Engineer: The target is a peptidyl-prolyl cis-trans isomerase from a Prevotellaceae bacterium.

Target sequence: MNAAALAAYKAENENFLANLRGRAGIQELRCGVLYKVVQTAPAPPADADERTLRRHNATPAPRSVVTVHYEGRLIDGQVFDSSRRGAGTPPAFRVNELITGWQVALVNMHIGDVWELYVPAAAGYGERGAGRDIPGHSTLIFRIELLDIA

Starting minibinder sequence: MTFEELEALPNPTEEELREMLAKLERKKAEFYEESGNPNPLASLAHEFYYTRYLLEEFERRRAQ

Predicted complex (target, then binder):
Amino acid sequence: MNAAALAAYKAENENFLANLRGRAGIQELRCGVLYKVVQTAPAPPADADERTLRRHNATPAPRSVVTVHYEGRLIDGQVFDSSRRGAGTPPAFRVNELITGWQVALVNMHIGDVWELYVPAAAGYGERGAGRDIPGHSTLIFRIELLDIA
Amino acid sequence: MTFEELEALPNPTEEELREMLAKLERKKAEFYEESGNPNPLASLAHEFYYTRYLLEEFERRRAQ
């Protein structure tokens, strides 16, 4: 990619985020991360026991292990990573081993939430990008469903 | 062996898990050299977690 094409791509990705700020439904977190709630966890039953209420109210901590479904894509819609490849078993991982944008989002999510997350390059893979699939300066778009906190 | 093949095994051996972990460490090192970012894609993060979790099970059983 030549310098002019890279500058245009960078601007396109930055404008994508700038155009989202202030729109209805768009919330802002630390590090420039934006999100939209696609689905919230359902209310617990009126007769829920303490264990069920604690699970409903829990959020991950930095050292938590979480189980999620996710799909990551670029602003042009190209998918670069997905939990539904192959068998589709939801992956688990430790929150503090993920990119900054995920860490910022997950500690605010409850089990059963589905968010669409918009991660600026600085909270993702920066100016270098990641492999062939994520160019430098990419805004990352994730759909994340939090299924469990271990 | 690929991670998908390892994950399909009902009872992977400790050696298979250690070999996978070494492969994942090489992937992570290559990723860092290319991107400058120590935190991998979520798919690679899962492979690390799964592999380490099973190795820790072997270590727990030996320490009982």
């Amino acid at each position: 990619m030549n310098a002019a094409a890279l500058a245009a791509y960078k601007a396109e990705n930055e404008n994508f985020l700038a155009n989202l700020r202030g729109r209805a439904g768009i919330q802002e977190l630390r590090c420039g991360v934006l999100y939209k709630v696609v689905q919230t966890a359902p209310a617990p039953p009126a007769d829920a026991d303490e264990r069920t209420l604690r699970r409903h109210n829990a959020t991950p901590a930095p050292r938590s292990v979480v189980t999620v479904h996710y799909e990551g894509r670029l602003i042009d819609g190209q998918v670069f990573d997905s939990s539904r490849r192959g068998a589709g078993t939801p992956p688990a991982f430790r929150v503090n081993e993920l990119i900054t944008g995920w860490q910022v989002a997950l500690v605010n999510m409850h089990i059963g939430d589905v968010w669409e997350l918009y991660v600026p390059a600085a909270a993702g893979y920066g100016e270098r990008g990641a492999g062939r699939d994520i160019p430098g300066h990419s805004t990352l778009i994730f759909r994340i469903e939090l299924l469990d906190i271990a | 062996m690929t991670f998908e093949e390892l994950e399909a095994l009902p009872n992977p051996t400790e050696e298979e898990l250690r070999e996978m972990l070494a492969k994942l460490e090489r992937k992570k090192a290559e990723f860092y050299e290319e991107s400058g970012n120590p935190n991998p894609l979520a798919s690679l993060a899962h492979e690390f977690y799964y592999t380490r979790y099973l190795l820790e099970e072997f270590e727990r059983r030996r320490a009982q």

Analyst: Every structure and binding outcome here is a computed prediction, with no measurement behind it.

Engineer: The first step combines F31I, E34K, A42N and A45K in the binder. F31 rests against target Y125 and A130, and E34 grazes target R128 and G131. A42 sits against target Y70, F93 and W102, and A45 against F93. What happens?

Analyst: The calculation strongly disfavors the set and finds no reliable binding position, so the starting design remains the running best. Larger polar side chains may not fit where the alanines meet aromatic rings, but no single replacement can be blamed.

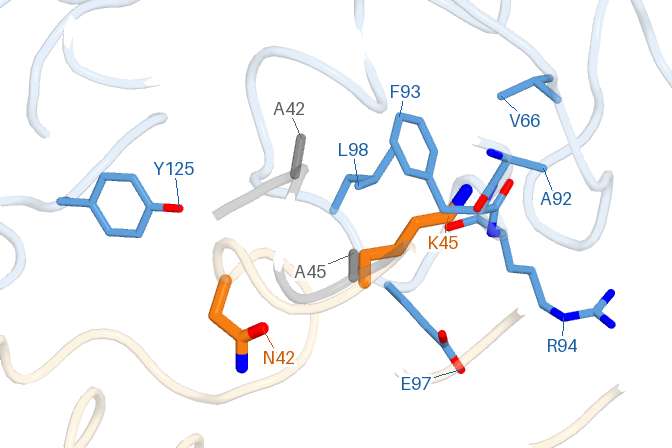
A42N and A45K near target F93, E97 and L98, with the variant laid onto the earlier pose; old side chains are gray, new ones orange and target residues blue. Only one of the repeated predictions is pictured each time, with dashes for its possible hydrogen bonds; the text counts only contacts that most of the models share.

Engineer: What about F48L? That phenylalanine is in the binder's third helix and makes no lasting target contact.

Analyst: The modelled interaction gets much stronger, and this becomes the running best. Leucine makes no lasting contact either, but binder N39 gains a backbone hydrogen bond to target Y125, and binder H46 now touches target F93. Perhaps the smaller side chain lets the helix and preceding loop settle differently.

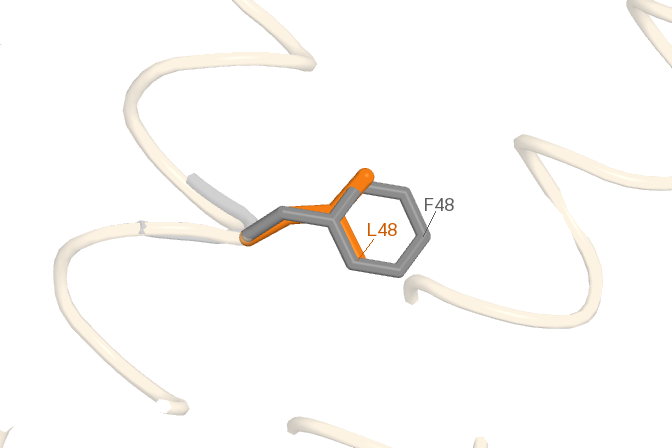
F48L, with no target residue close enough to draw.

Engineer: Next come K23E, N37S, N39K and Y50F. K23 and Y50 have no steady target contact. In the binder's loop, N37 hydrogen-bonds to target G124's backbone and touches Y125. N39 lies against target E97 and L98, bonds to L98's backbone and has that backbone bond to Y125.

Analyst: This set is favored by the calculation, and all four carry forward. S37 still touches target Y125 but gives up the G124 bond. K39 bonds to the backbone of target N96 instead of L98, lies along E97, L98 and I99, and keeps the Y125 bond. E23 and F50 make no steady contact. Lysine's longer reach may help, though the credit can't be divided.

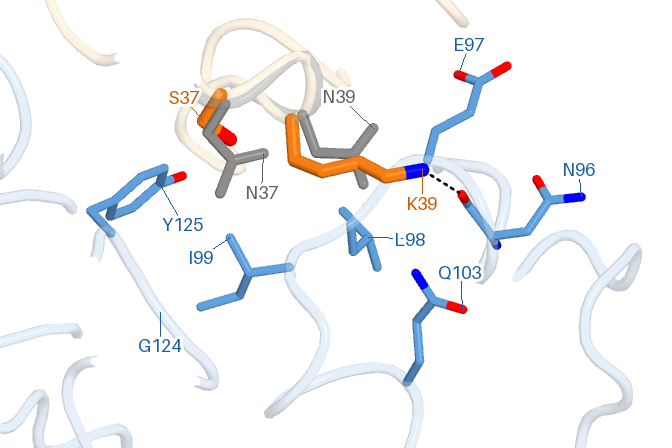
N39K and N37S beside target N96, E97, L98, I99, G124 and Y125.

Engineer: And K39Y, replacing the lysine that spans target N96 to I99?

Analyst: The modelled interaction gets stronger, making Y39 part of the running best. The bond to target N96 goes, while contact with E97, L98 and I99 and the backbone bond to Y125 remain. A broad ring probably covers this partly nonpolar loop better than a flexible chain does.

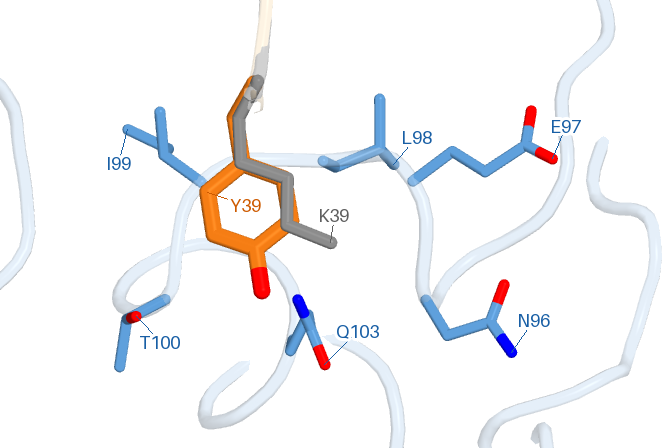
K39Y beside target N96, E97, L98 and I99.

Engineer: How do F31Y, E33Q, E34P and P40L fare together? F31 touches target Y125 and A130. E33 and E34 make backbone hydrogen bonds to target R128, and P40 makes one to Y125.

Analyst: They are heavily disfavored by the calculation, with no dependable placement of the binder, and are dropped. Proline at 34 could distort the second helix, and losing proline at 40 could loosen the loop, but neither is tested alone.

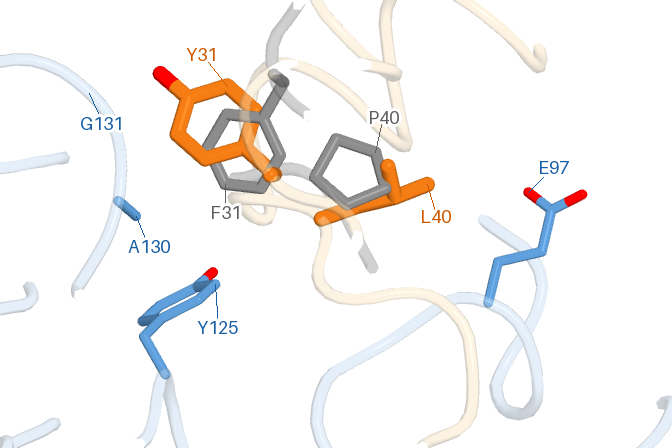
P40L and F31Y near target E97, Y125, A130 and G131.

Engineer: Take Y49F, in the third helix. The tyrosine lies against target V65, A92 and F93.

Analyst: The modelled interaction is about the same, so the running best keeps Y49. Phenylalanine touches the same residues, suggesting that the ring does the work on this nonpolar surface and the hydroxyl adds little.

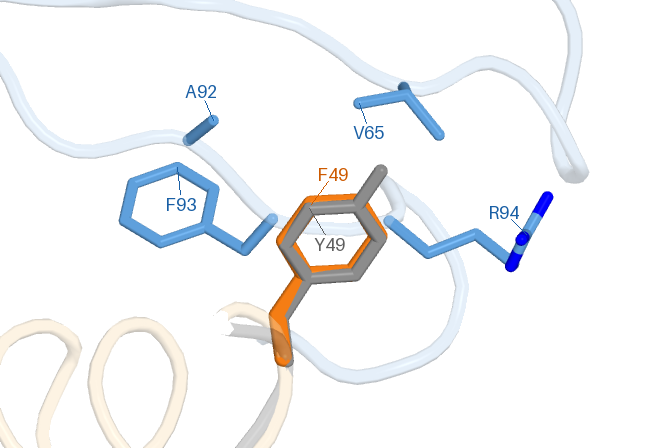
Y49F beside target V65, A92, F93 and R94.

Engineer: R18E reverses a charge in the second helix, where the arginine has no regular contact with the target. Does it matter?

Analyst: The calculation shows no real preference, and R18 stays. Glutamate doesn't engage the target either, which probably explains the indifference to charge.

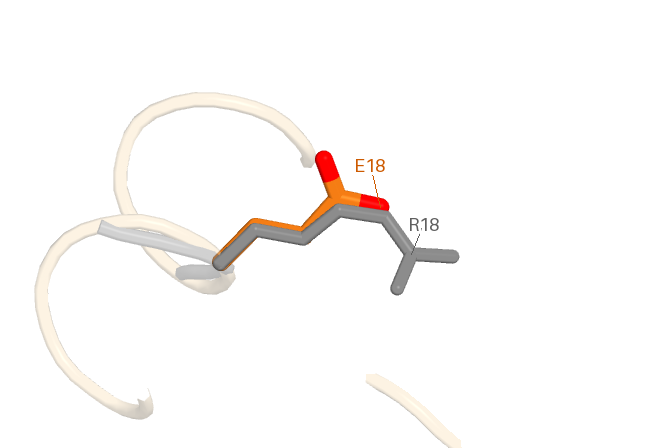
R18E, with no target residue in drawing range.

Engineer: What does F58H do? F58 is late in the third helix, off the interface.

Analyst: It leaves the modelled interaction essentially unchanged and isn't adopted. The more polar histidine is also off the interface, so it seems to have little to gain or lose.

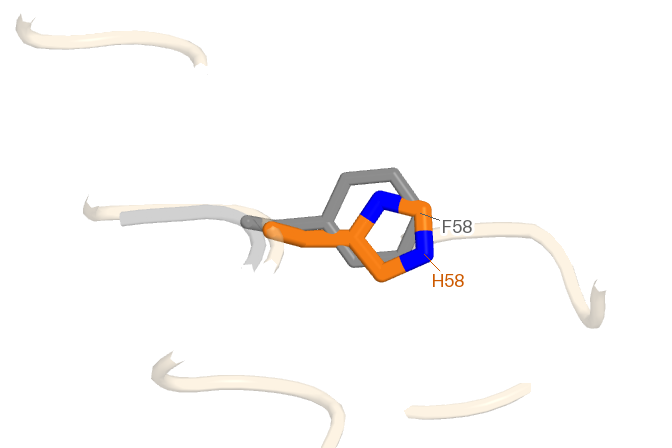
F58H, with no target residue near enough to show.

Engineer: This step joins R26E, Y39K, L41P and Y49F. R26 has no stable target contact. Y39 covers target E97 to I99, L41 touches target F80 and Y125, and both make backbone bonds to Y125. Y49 meets target V65, A92 and F93.

Analyst: The modelled interaction gets far weaker, and the running best stands. P41 only brushes target Y125. Binder positions 39, 40 and 41 all lose their backbone bonds to it, and binder A42 and S43 lose theirs to target D81. K39 regains its bond to target N96, F49 keeps its contacts, and E26 has none.

Y49F was neutral alone, and lysine at 39 was only moderately behind tyrosine. That makes L41P the main suspect, since proline restricts the backbone and has no amide hydrogen to donate, though this step doesn't isolate it.

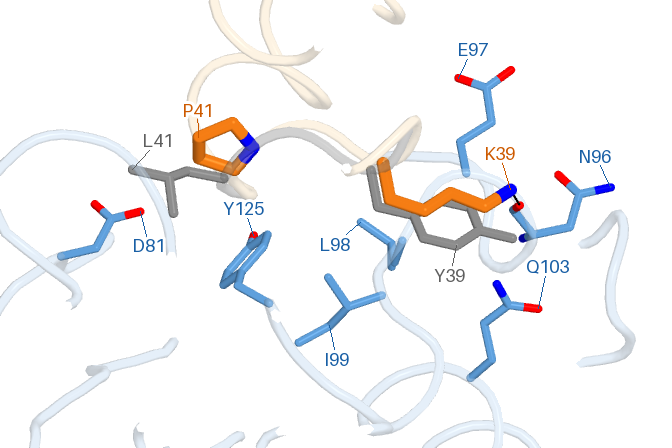
Y39K and L41P near target D81, N96, E97, L98, I99 and Y125.

Engineer: And E15A, early in the second helix, where the glutamate holds no contact with the target?

Analyst: It is neither favored nor disfavored by the calculation, so E15 remains. Alanine suits a helix, but it offers the target no contact here either.

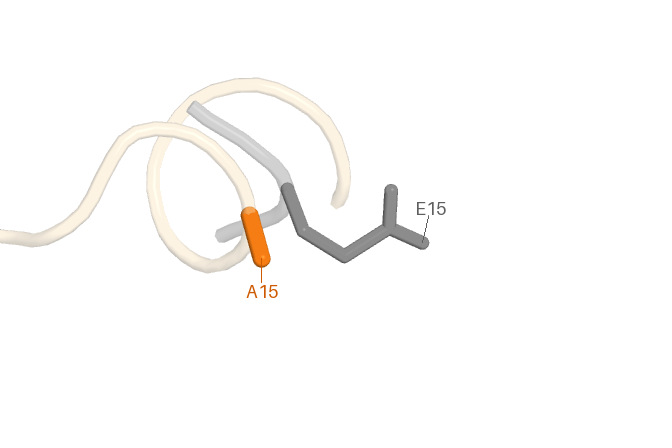
E15A, with no target residue close enough to appear.

Engineer: G36Q adds a side chain in the loop, where glycine only skims target R128. What is the result?

Analyst: The modelled interaction hardly moves, and the running best keeps glycine. Glutamine does lean on target R128, but contact with a flexible, charged side chain may be worth little.

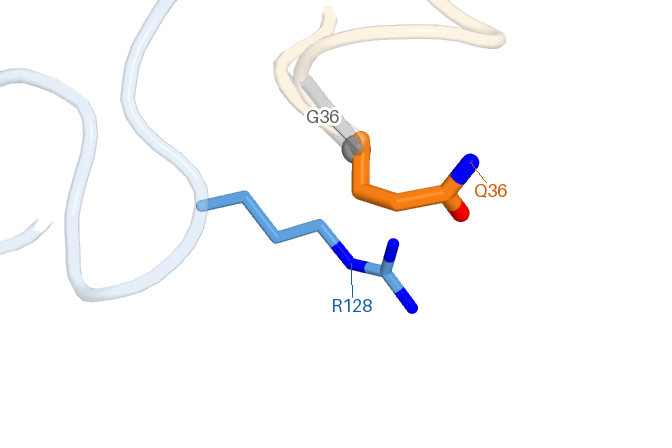
G36Q beside target R128.

Engineer: Consider E4K, S37P, A42L and A45S. E4, in the first helix, is off the interface, and S37 touches target Y125. A42 meets target Y70, F93 and W102 and makes a backbone bond to D81. A45 rests on target F93.

Analyst: The calculation disfavors this combination by a wide margin and can't place the binder with confidence, so it is discarded. Leucine may overfill the space at 42, as asparagine may have earlier. Proline could also bend the loop, and serine is a more polar partner for target F93.

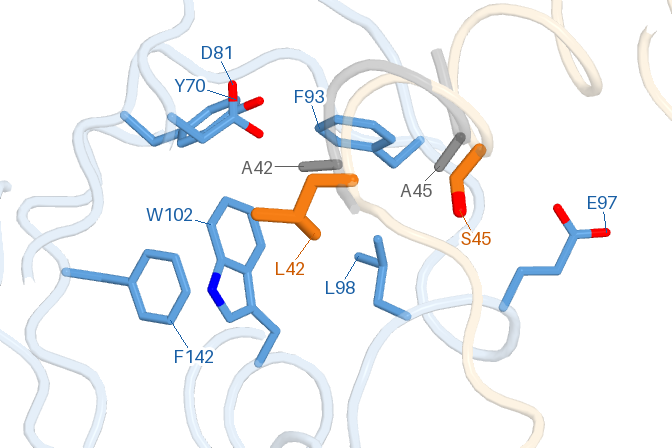
A42L and A45S near target Y70, D81, F93 and W102.

Engineer: Now E4G, F31D, E34F and P40G. E4 makes no steady contact, F31 lies on target Y125 and A130, and E34 and P40 have backbone bonds to target R128 and Y125, respectively.

Analyst: These are sharply disfavored by the calculation, and no trustworthy complex emerges. The running best is unchanged. Aspartate puts a charge where a nonpolar ring sat, and glycine makes the loop more flexible. Either could contribute, but their effects can't be separated from the rest.

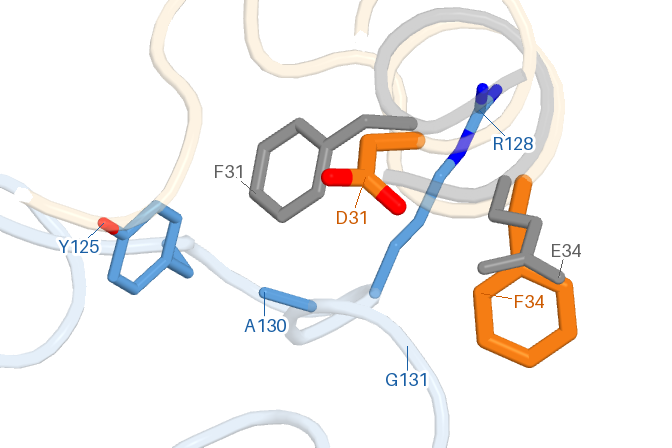
E34F and F31D near target Y125, R128, A130 and G131.

Engineer: How about Y53M? The tyrosine is one helical turn past Y49, without a persistent target contact.

Analyst: The modelled interaction stays level, and Y53 is retained. Methionine forms no persistent contact either, so this position seems to lie beyond the binding face.

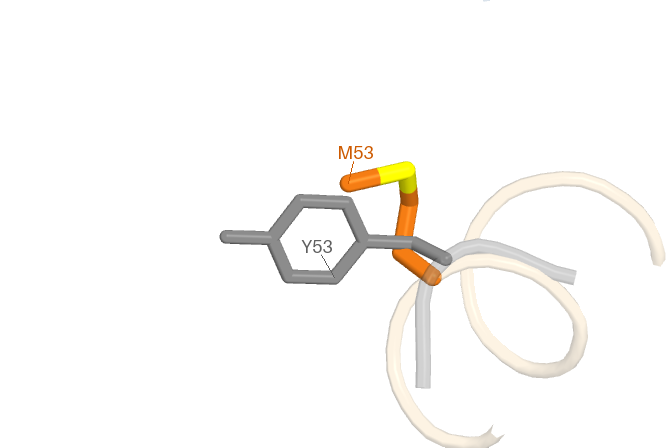
Y53M, with no target residue near enough to draw.

Engineer: S37N and Y39N restore the starting asparagines, alongside L48M and T51V. S37 touches target Y125, while Y39 covers target E97 to I99 and bonds to Y125 through the backbone. L48 and T51 have no steady contact.

Analyst: Here the modelled interaction gets much weaker, so none is kept. N37 recovers its bond to target G124. N39 recovers its bond to target L98 and keeps the tyrosine's contacts, while M48 and V51 make none. The contacts don't explain the drop. Losing the ring at 39 and altering position 48 are plausible causes, given the earlier single replacements.

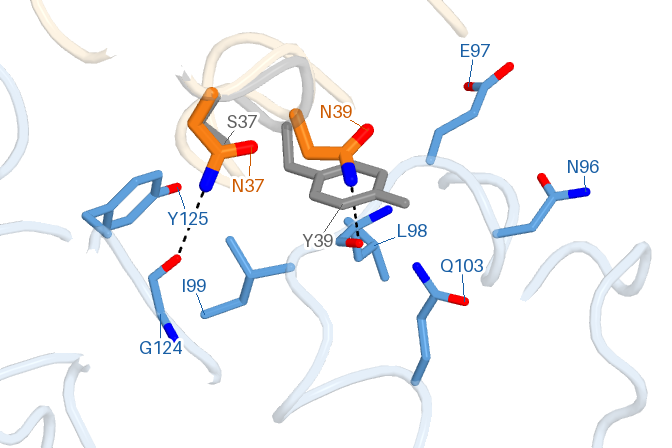
Y39N and S37N near target E97, L98, I99, G124 and Y125.

Engineer: What does F31P do alone, replacing the second helix's ring against target Y125 and A130?

Analyst: It is strongly disfavored by the calculation, and F31 stays. Proline merely grazes target G131. Binder E33 and E34 lose their backbone bonds to target R128, and binder Y39 loses its bond to Y125 while gaining one to target Q103. Proline removes the ring and probably disturbs the helix too, so the loss may reflect both.

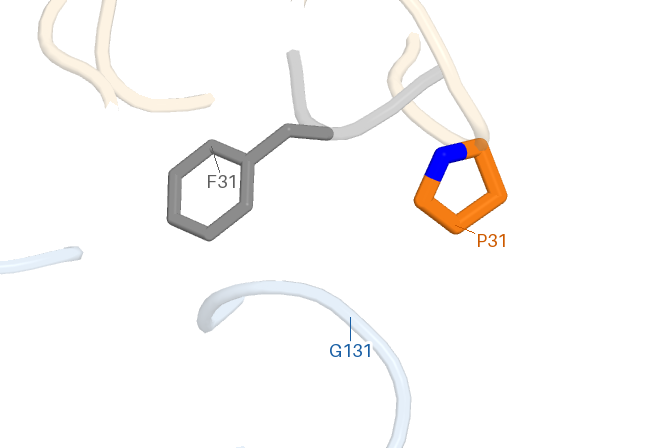
F31P near target G131, with the old binder laid onto the new pose.

Engineer: And S35T, at the end of the second helix? Serine lightly touches target R128, G129 and A130.

Analyst: The modelled interaction is much as before, so S35 is kept. Threonine sits against target A130, but its extra methyl group apparently covers too little to matter.

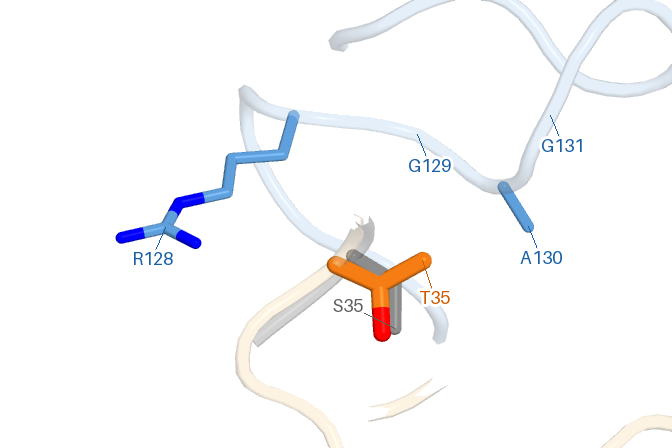
S35T beside target R128, G129, A130 and G131.

Engineer: Which design comes out best overall?

Analyst: The running best since K39Y, which differs from the start by K23E, N37S, N39Y, F48L and Y50F. Its predicted binding is far stronger than the starting design's, and its interface is modelled with confidence.

Final sequence: MTFEELEALPNPTEEELREMLAELERKKAEFYEESGSPYPLASLAHELYFTRYLLEEFERRRAQ

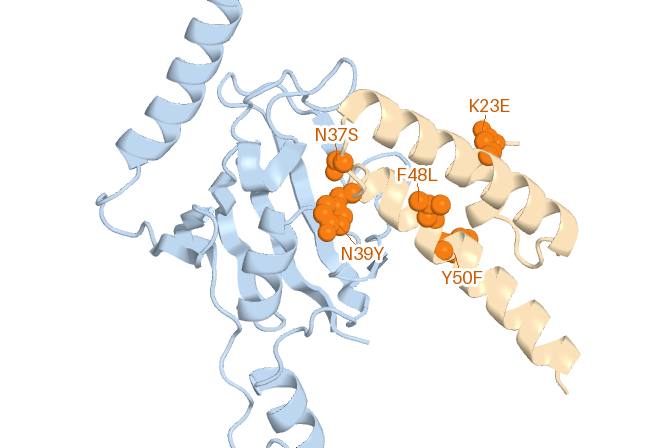
The final complex, with the target pale blue, the binder pale orange and side chains that differ from the start as orange spheres.

Engineer: So what does this target want from a binder?

Analyst: The predictions favor a binder that surrounds target Y125, with nonpolar F31 and L41 against it and backbone hydrogen bonds from positions 39 to 41. At 39, they prefer tyrosine to lysine across target E97 to I99. Binder E33 and E34 hold target R128 through backbone bonds, while A42 and S43 do the same for target D81.

On the third helix, the favored design has small alanines at 42 and 45 against the target's aromatic residues, although these were only replaced in groups. Binder H46 meets target P91 to F93, and either tyrosine or phenylalanine serves at 49. Leucine is much preferred to phenylalanine at 48, even without direct contact.

The calculations argue against proline at 31 and, less certainly, against prolines at 34, 37 or 41, loss of P40, and larger side chains at 42. The replacements tried at 15, 18, 35, 36, 53 and 58 make little predicted difference.